# Mutating a minibinder against a sorting nexin/Vps5-like protein

The target is a sorting nexin/Vps5-like C-terminal domain-containing protein from asterids.

Target sequence: MGQSLADFGKAIKLLGACEGDALGTAFSEVGAKSEMLSIKLQREAQHLLMNFEEPLKDYVRSVQSIKASGTIAERANAFRQQCELAETIKLKEIDLNKMRLIRSEKLYDAEHEYEELKADSQEATRRFETIVRLMNEETVRFQEQKTQDMGRAFHEFAKGQARLANAIADAWRSLLPKLESLSVS

Starting binder: MNFIIQDYMAEDLELMRRIFAKLEKAFRKRLRKSGDRGDREKREKLMEKAIKKYKKLNKEYIKALKKFFKS

Predicted complex (target, then binder):
Amino acid sequence: MGQSLADFGKAIKLLGACEGDALGTAFSEVGAKSEMLSIKLQREAQHLLMNFEEPLKDYVRSVQSIKASGTIAERANAFRQQCELAETIKLKEIDLNKMRLIRSEKLYDAEHEYEELKADSQEATRRFETIVRLMNEETVRFQEQKTQDMGRAFHEFAKGQARLANAIADAWRSLLPKLESLSVS
Amino acid sequence: MNFIIQDYMAEDLELMRRIFAKLEKAFRKRLRKSGDRGDREKREKLMEKAIKKYKKLNKEYIKALKKFFKS
Repeated sequence: MGQSLADFGKAIKLLGACEGDALGTAFSEVGAKSEMLSIKLQREAQHLLMNFEEPLKDYVRSVQSIKASGTIAERANAFRQQCELAETIKLKEIDLNKMRLIRSEKLYDAEHEYEELKADSQEATRRFETIVRLMNEETVRFQEQKTQDMGRAFHEFAKGQARLANAIADAWRSLLPKLESLSVS
Repeated sequence: MNFIIQDYMAEDLELMRRIFAKLEKAFRKRLRKSGDRGDREKREKLMEKAIKKYKKLNKEYIKALKKFFKS
């Protein structure tokens, strides 16, 4: 639409250059107004890019950055550690049962290792649960911010479009009185 | 918000039609008074170009209006 206004304005100005007196002035003024409106439309398109499209792209990149963050990797590592300790504990229980049957001299030390493994497992579980809770809280915060940012962006877009439409109407409306002399004469 | 934009765009279309119609009418009246055939042909070609550009602009406005009626 902006380029079409520029093209129309240019064609009309050429007619203005060929016509004299009031008709030439009328062509020139309509052409100049059409070119001015083309510039306004180009500026609004750039404003839309900077204030609506770029913030949206930045938001998408933020989501991708969070997904690639070390927090997701930390959750996966915490879960793997929890699972590995659970398996190690099962194997140690088998060994302890064997040591009890043969009344091994190593039983005391093995029972101590078993209790340390159980404590480590509890800590790994708490660490995993903490990571999950913090990630859930961050996700909620992000979604709330996204909703607010998008609402503001749509509101500013709608306001800009209304102002632009009104400016276009005002520009054309201002020319009508100047053209009435062509009808009367 | 959308109905406000639609109202202004419909007004733009009518205003542009009125403006161009007045200009073309005045141009045709003056063109009939010209006695030089080559001068009339040159001016007519310029007006034909302007009509082509107006029609393209008018189509783009109508297309934009149809978008708002669909939403």

All structures and binding changes here are computed predictions, not experimental observations.

## A50V

The binder's Ala50 only grazes target Phe8, Ala11, Ile12 and Leu15. What does a valine do here?

It is predicted to weaken binding, so the starting design remains the incumbent. Val50 packs against all four, but binder Ile19 loses target Val30 and binder Phe20 loses target Ile12. The branched side chain may nudge its neighbors out of place.

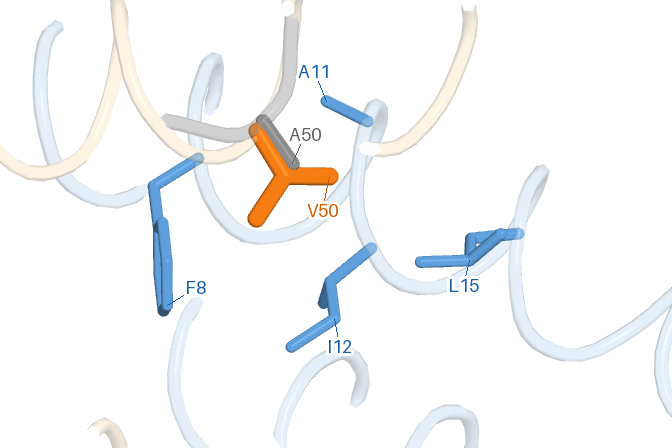
A50V beside target Phe8, Ala11, Ile12 and Leu15, with the old side chain gray, the new one orange and target residues blue. Dashes in these pictures mark polar contacts in a single prediction; the text counts only contacts that most of the models share.

## F27M

Binder Phe27 rests against the target's Leu15, Glu19 and Phe27. Can methionine take its place?

Predicted affinity is lower. Met27 reaches the same three residues, but a flexible chain probably fills the space less well than a flat, rigid ring.

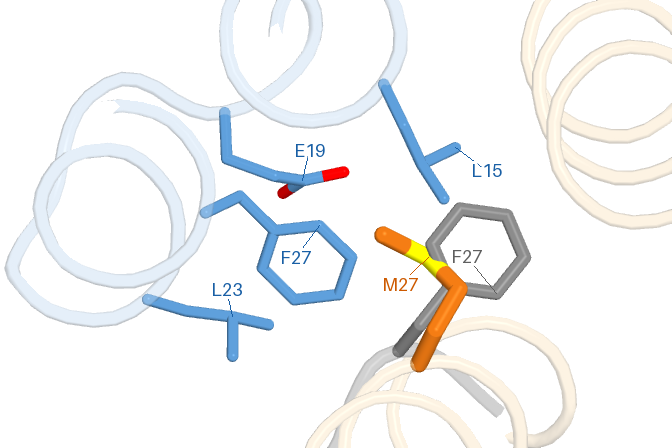
F27M with target Leu15, Glu19, Leu23 and Phe27.

## L23K

Binder Leu23 sits against target Ala26, Phe27 and Val30. How does lysine fare there?

The mutation is predicted to be strongly deleterious. No reliable bound arrangement emerges, plausibly because burying a charge among nonpolar side chains is costly.

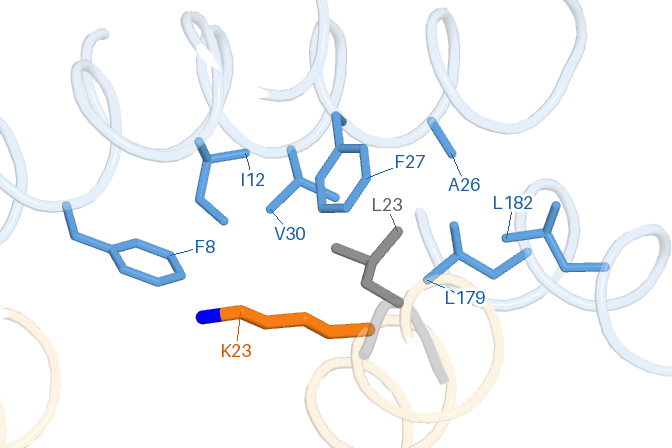
L23K overlaid on the incumbent's pose, near target Ala26, Phe27 and Val30.

## L23M

What if that leucine, with the same three partners, becomes methionine?

This variant is predicted to bind worse. Met23 keeps target Phe27 and Val30, gives up Ala26, and reaches Ile12 and Leu179. Together, the two substitutions suggest that the site prefers leucine's shape as well as its nonpolar character.

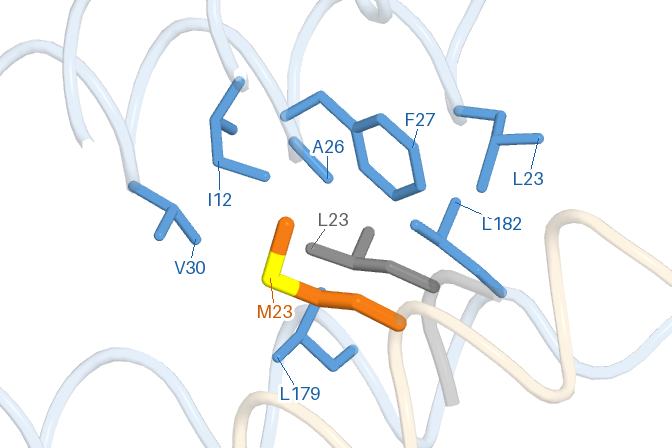
L23M among target Ile12, Ala26, Phe27, Val30 and Leu179.

## A26F

Binder Ala26 touches target Leu182. What happens when it grows into phenylalanine?

Binding is predicted to weaken. The ring adds target Ser183, while the binder's Tyr8, Arg18 and Ile19, earlier in the same helix, each lose an interaction. The bulk may shift how that helix lies.

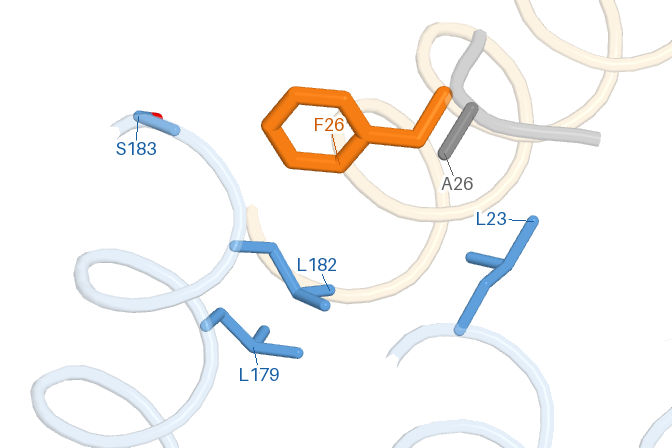
A26F near target Leu179, Leu182 and Ser183.

## L15E

The binder's Leu15 lies against target Trp172, Arg173 and Leu176. Does glutamate suit this spot?

The design is predicted to bind far more weakly, and the complex cannot be modelled with confidence. Although an arginine is nearby, pairing with it probably cannot repay the loss of hydrophobic cover over the tryptophan and leucine.

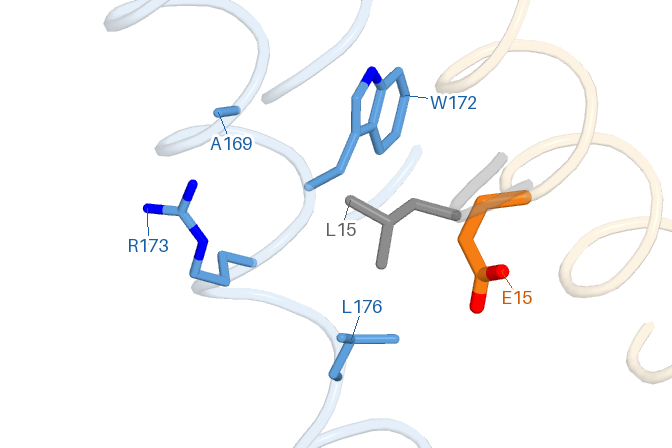
L15E with target Ala169, Trp172, Arg173 and Leu176.

## E60D

Binder Glu60 hydrogen-bonds to target Ser4 and the backbone of target Met1. Does shortening it to aspartate matter?

The change is predicted to be neutral, and the incumbent stays. Asp60 keeps only the bond to Ser4, suggesting that the bond to the target's terminal loop contributes little.

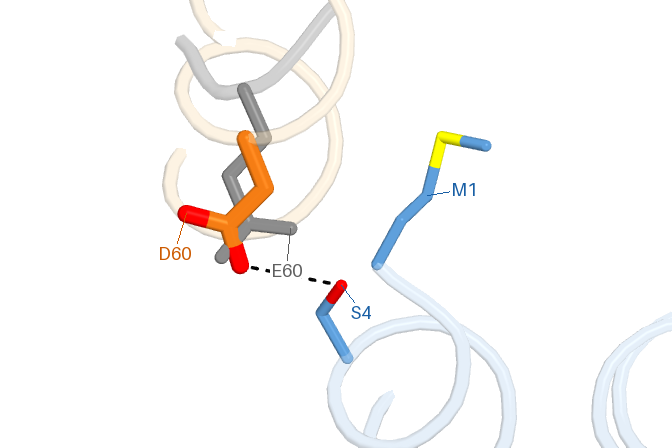
E60D beside target Met1 and Ser4.

## Y61E

Binder Tyr61, on the second helix, packs against target Met1. What follows from replacing it with glutamate?

Predicted affinity is much lower, with no dependable placement on the target. One lost contact hardly explains so large an effect. The ring may also shelter nearby nonpolar surface or support the binder's fold.

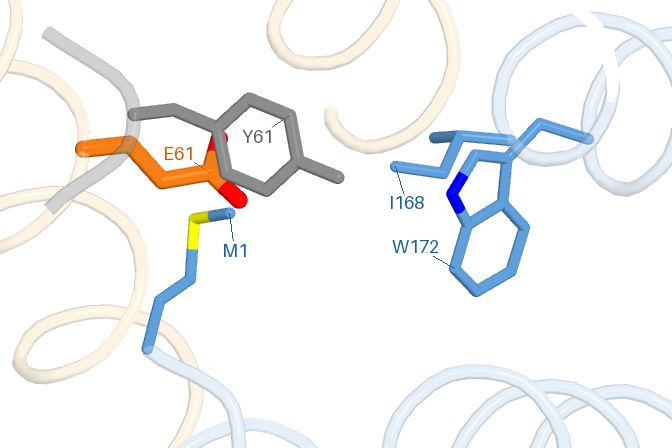
Y61E near target Met1, Ile168 and Trp172.

## I19Y

Binder Ile19 nestles among target Val30, Trp172, Leu175 and Leu179. How does this pocket respond to tyrosine?

The mutation is predicted to weaken binding severely, leaving the bound position uncertain. A long ring with a polar hydroxyl is probably too large for this hydrophobic space.

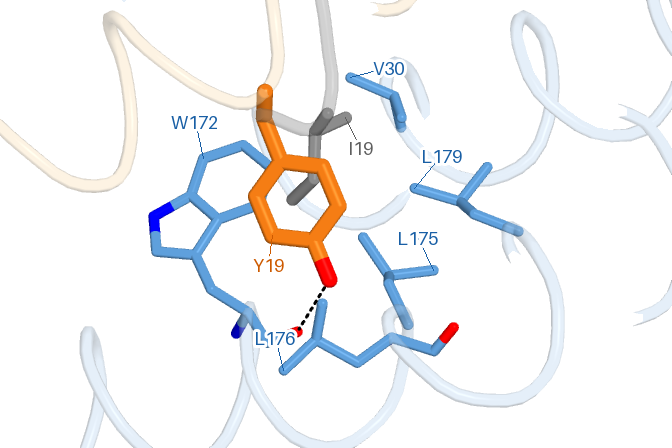
I19Y among target Val30, Trp172, Leu175, Leu176 and Leu179.

## K53Y

Binder Lys53 runs alongside target Asp7 and Phe8. What does tyrosine do in this setting?

It is predicted to be deleterious. Tyr53 retains both partners and adds target Ala11. Losing a positive charge near Asp7 may outweigh the extra packing, although the lysine formed no modelled salt bridge.

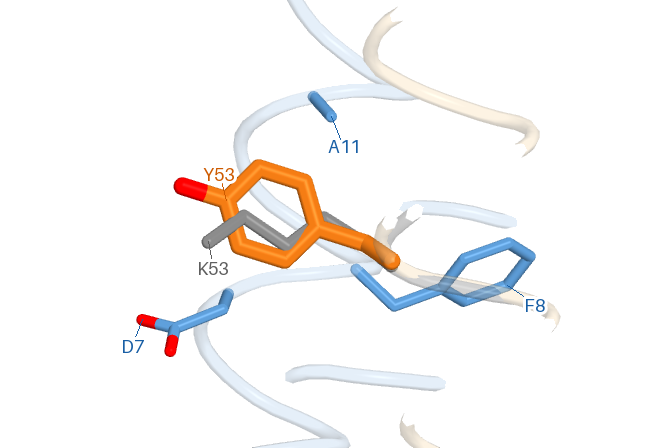
K53Y with target Asp7, Phe8 and Ala11.

## D12A

Binder Asp12 contacts target Ile168 and Ala169 and hydrogen-bonds to the latter's backbone. What comes of trimming it to alanine?

The variant is predicted to bind more tightly and becomes the incumbent. Ala12 keeps both packing partners without the hydrogen bond, and binder hydrogen bonds to target Asn166 and Ser183 also disappear. The likely gain is that a charge no longer sheds water against a nonpolar patch. Alanine also favors helices.

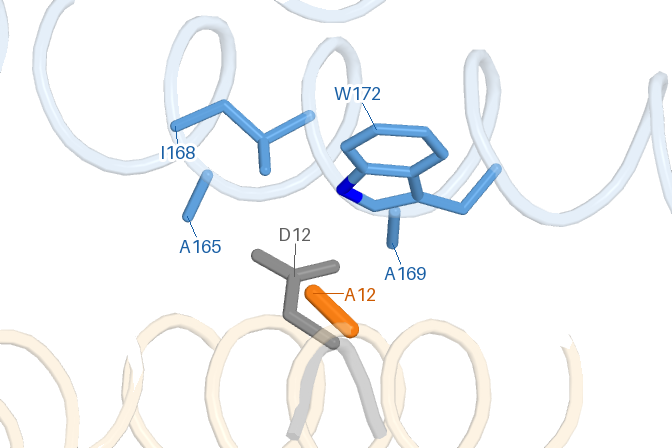
D12A beside target Ala165, Ile168, Ala169 and Trp172.

## I5T

In the incumbent, which now carries D12A, Ile5 touches target Gln161 and Ala162. How does threonine compare?

The mutation is predicted to be beneficial and is carried forward with D12A. Thr5 keeps both contacts and adds a hydrogen bond to the backbone of Ala162. A smaller, partly polar side chain seems to suit this end of the interface.

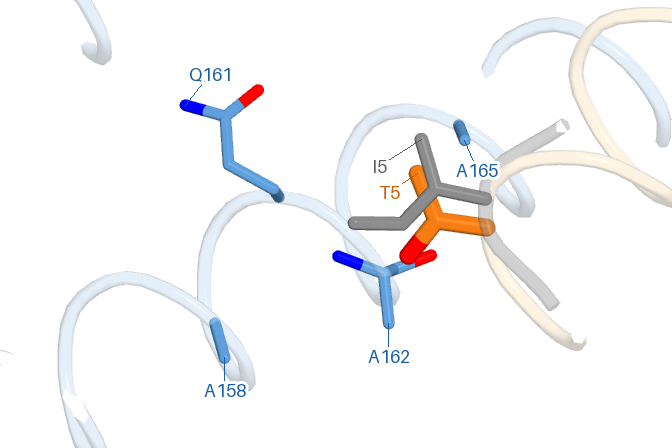
I5T with target Ala158, Gln161, Ala162 and Ala165.

## F20K

Binder Phe20 packs against target Phe8 and Ile12. Can lysine serve there?

The design is predicted to bind worse than the incumbent. Lys20 finds no lasting partner on the target, and binder Met47 loses target Phe27. Removing the ring probably leaves a gap in the hydrophobic packing.

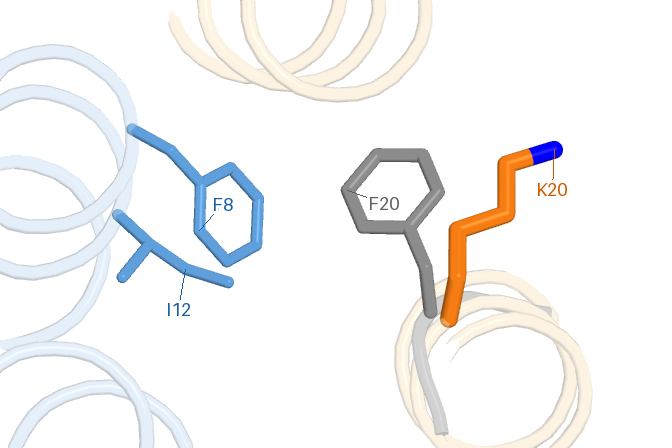
F20K near target Phe8 and Ile12.

## A64V

Binder Ala64 has no consistent contact with the target. Does valine change anything?

Predicted affinity is about the same, and the mutation is not kept. Val64 makes no consistent contact either, so the position appears to lie outside the interface.

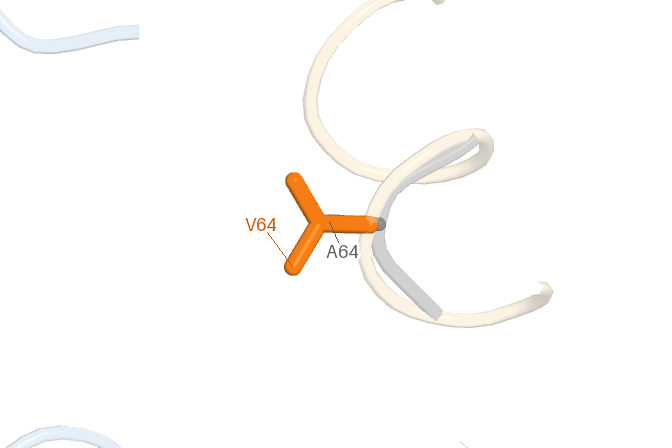
A64V, with no target residue close enough to be drawn.

## K22I

In the incumbent, Lys22 only brushes target Leu179 and Ser183. What is the effect of isoleucine?

It is predicted to be neutral, leaving the incumbent in place. Ile22 packs on Leu179, and binder Arg18 gains a salt bridge to target Glu180, while binder Arg43 loses its packing on target Cys18. These changes may roughly cancel.

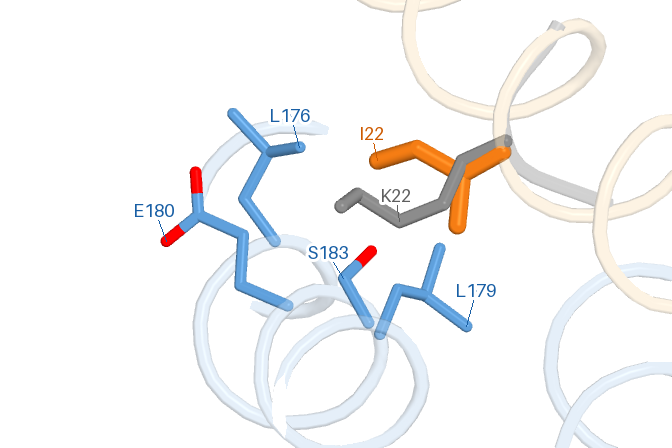
K22I with target Leu176, Leu179, Glu180 and Ser183.

## The resulting design

The best design combines D12A and I5T. It is predicted to bind far better than the starting binder, and its interface is modelled with confidence.

Final binder: MNFITQDYMAEALELMRRIFAKLEKAFRKRLRKSGDRGDREKREKLMEKAIKKYKKLNKEYIKALKKFFKS

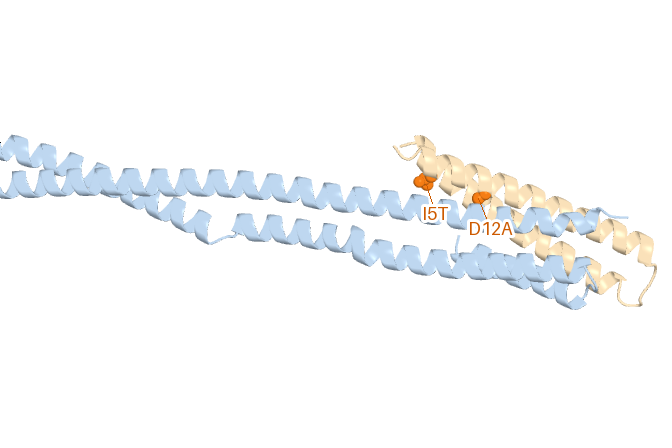
The final complex, with the target pale blue, the binder pale orange and the side chains at I5T and D12A as orange spheres.

## What this target wants from a binder

The predictions favor a closely fitted hydrophobic face on the binder's first helix. Leu15 and Ile19 cover target Trp172 and its surroundings, Phe20 meets target Phe8 and Ile12, and Leu23 and Phe27 flank the target's Phe27. Aliphatic side chains suit binder positions 15, 19 and 23, and aromatic rings suit 20 and 27. Earlier in that helix, small residues are preferred: alanine at 12 and a hydrogen-bonding threonine at 5.

On the second helix, the predictions favor keeping Ala50, Lys53 and Tyr61, while either acidic residue serves at 60. Binder Leu46, Met47, Tyr54 and Leu57 add packing, and Glu11, Arg30 and Arg43 form salt bridges to target Arg173, Asp21 and Glu19, respectively, though none of these was tested.

The modelled outcomes argue against charges at binder positions 12, 15, 20, 23 and 61, extra bulk at 19, 26 and 50, and methionine at 23 or 27. Fit appears to matter more than simply touching additional target residues.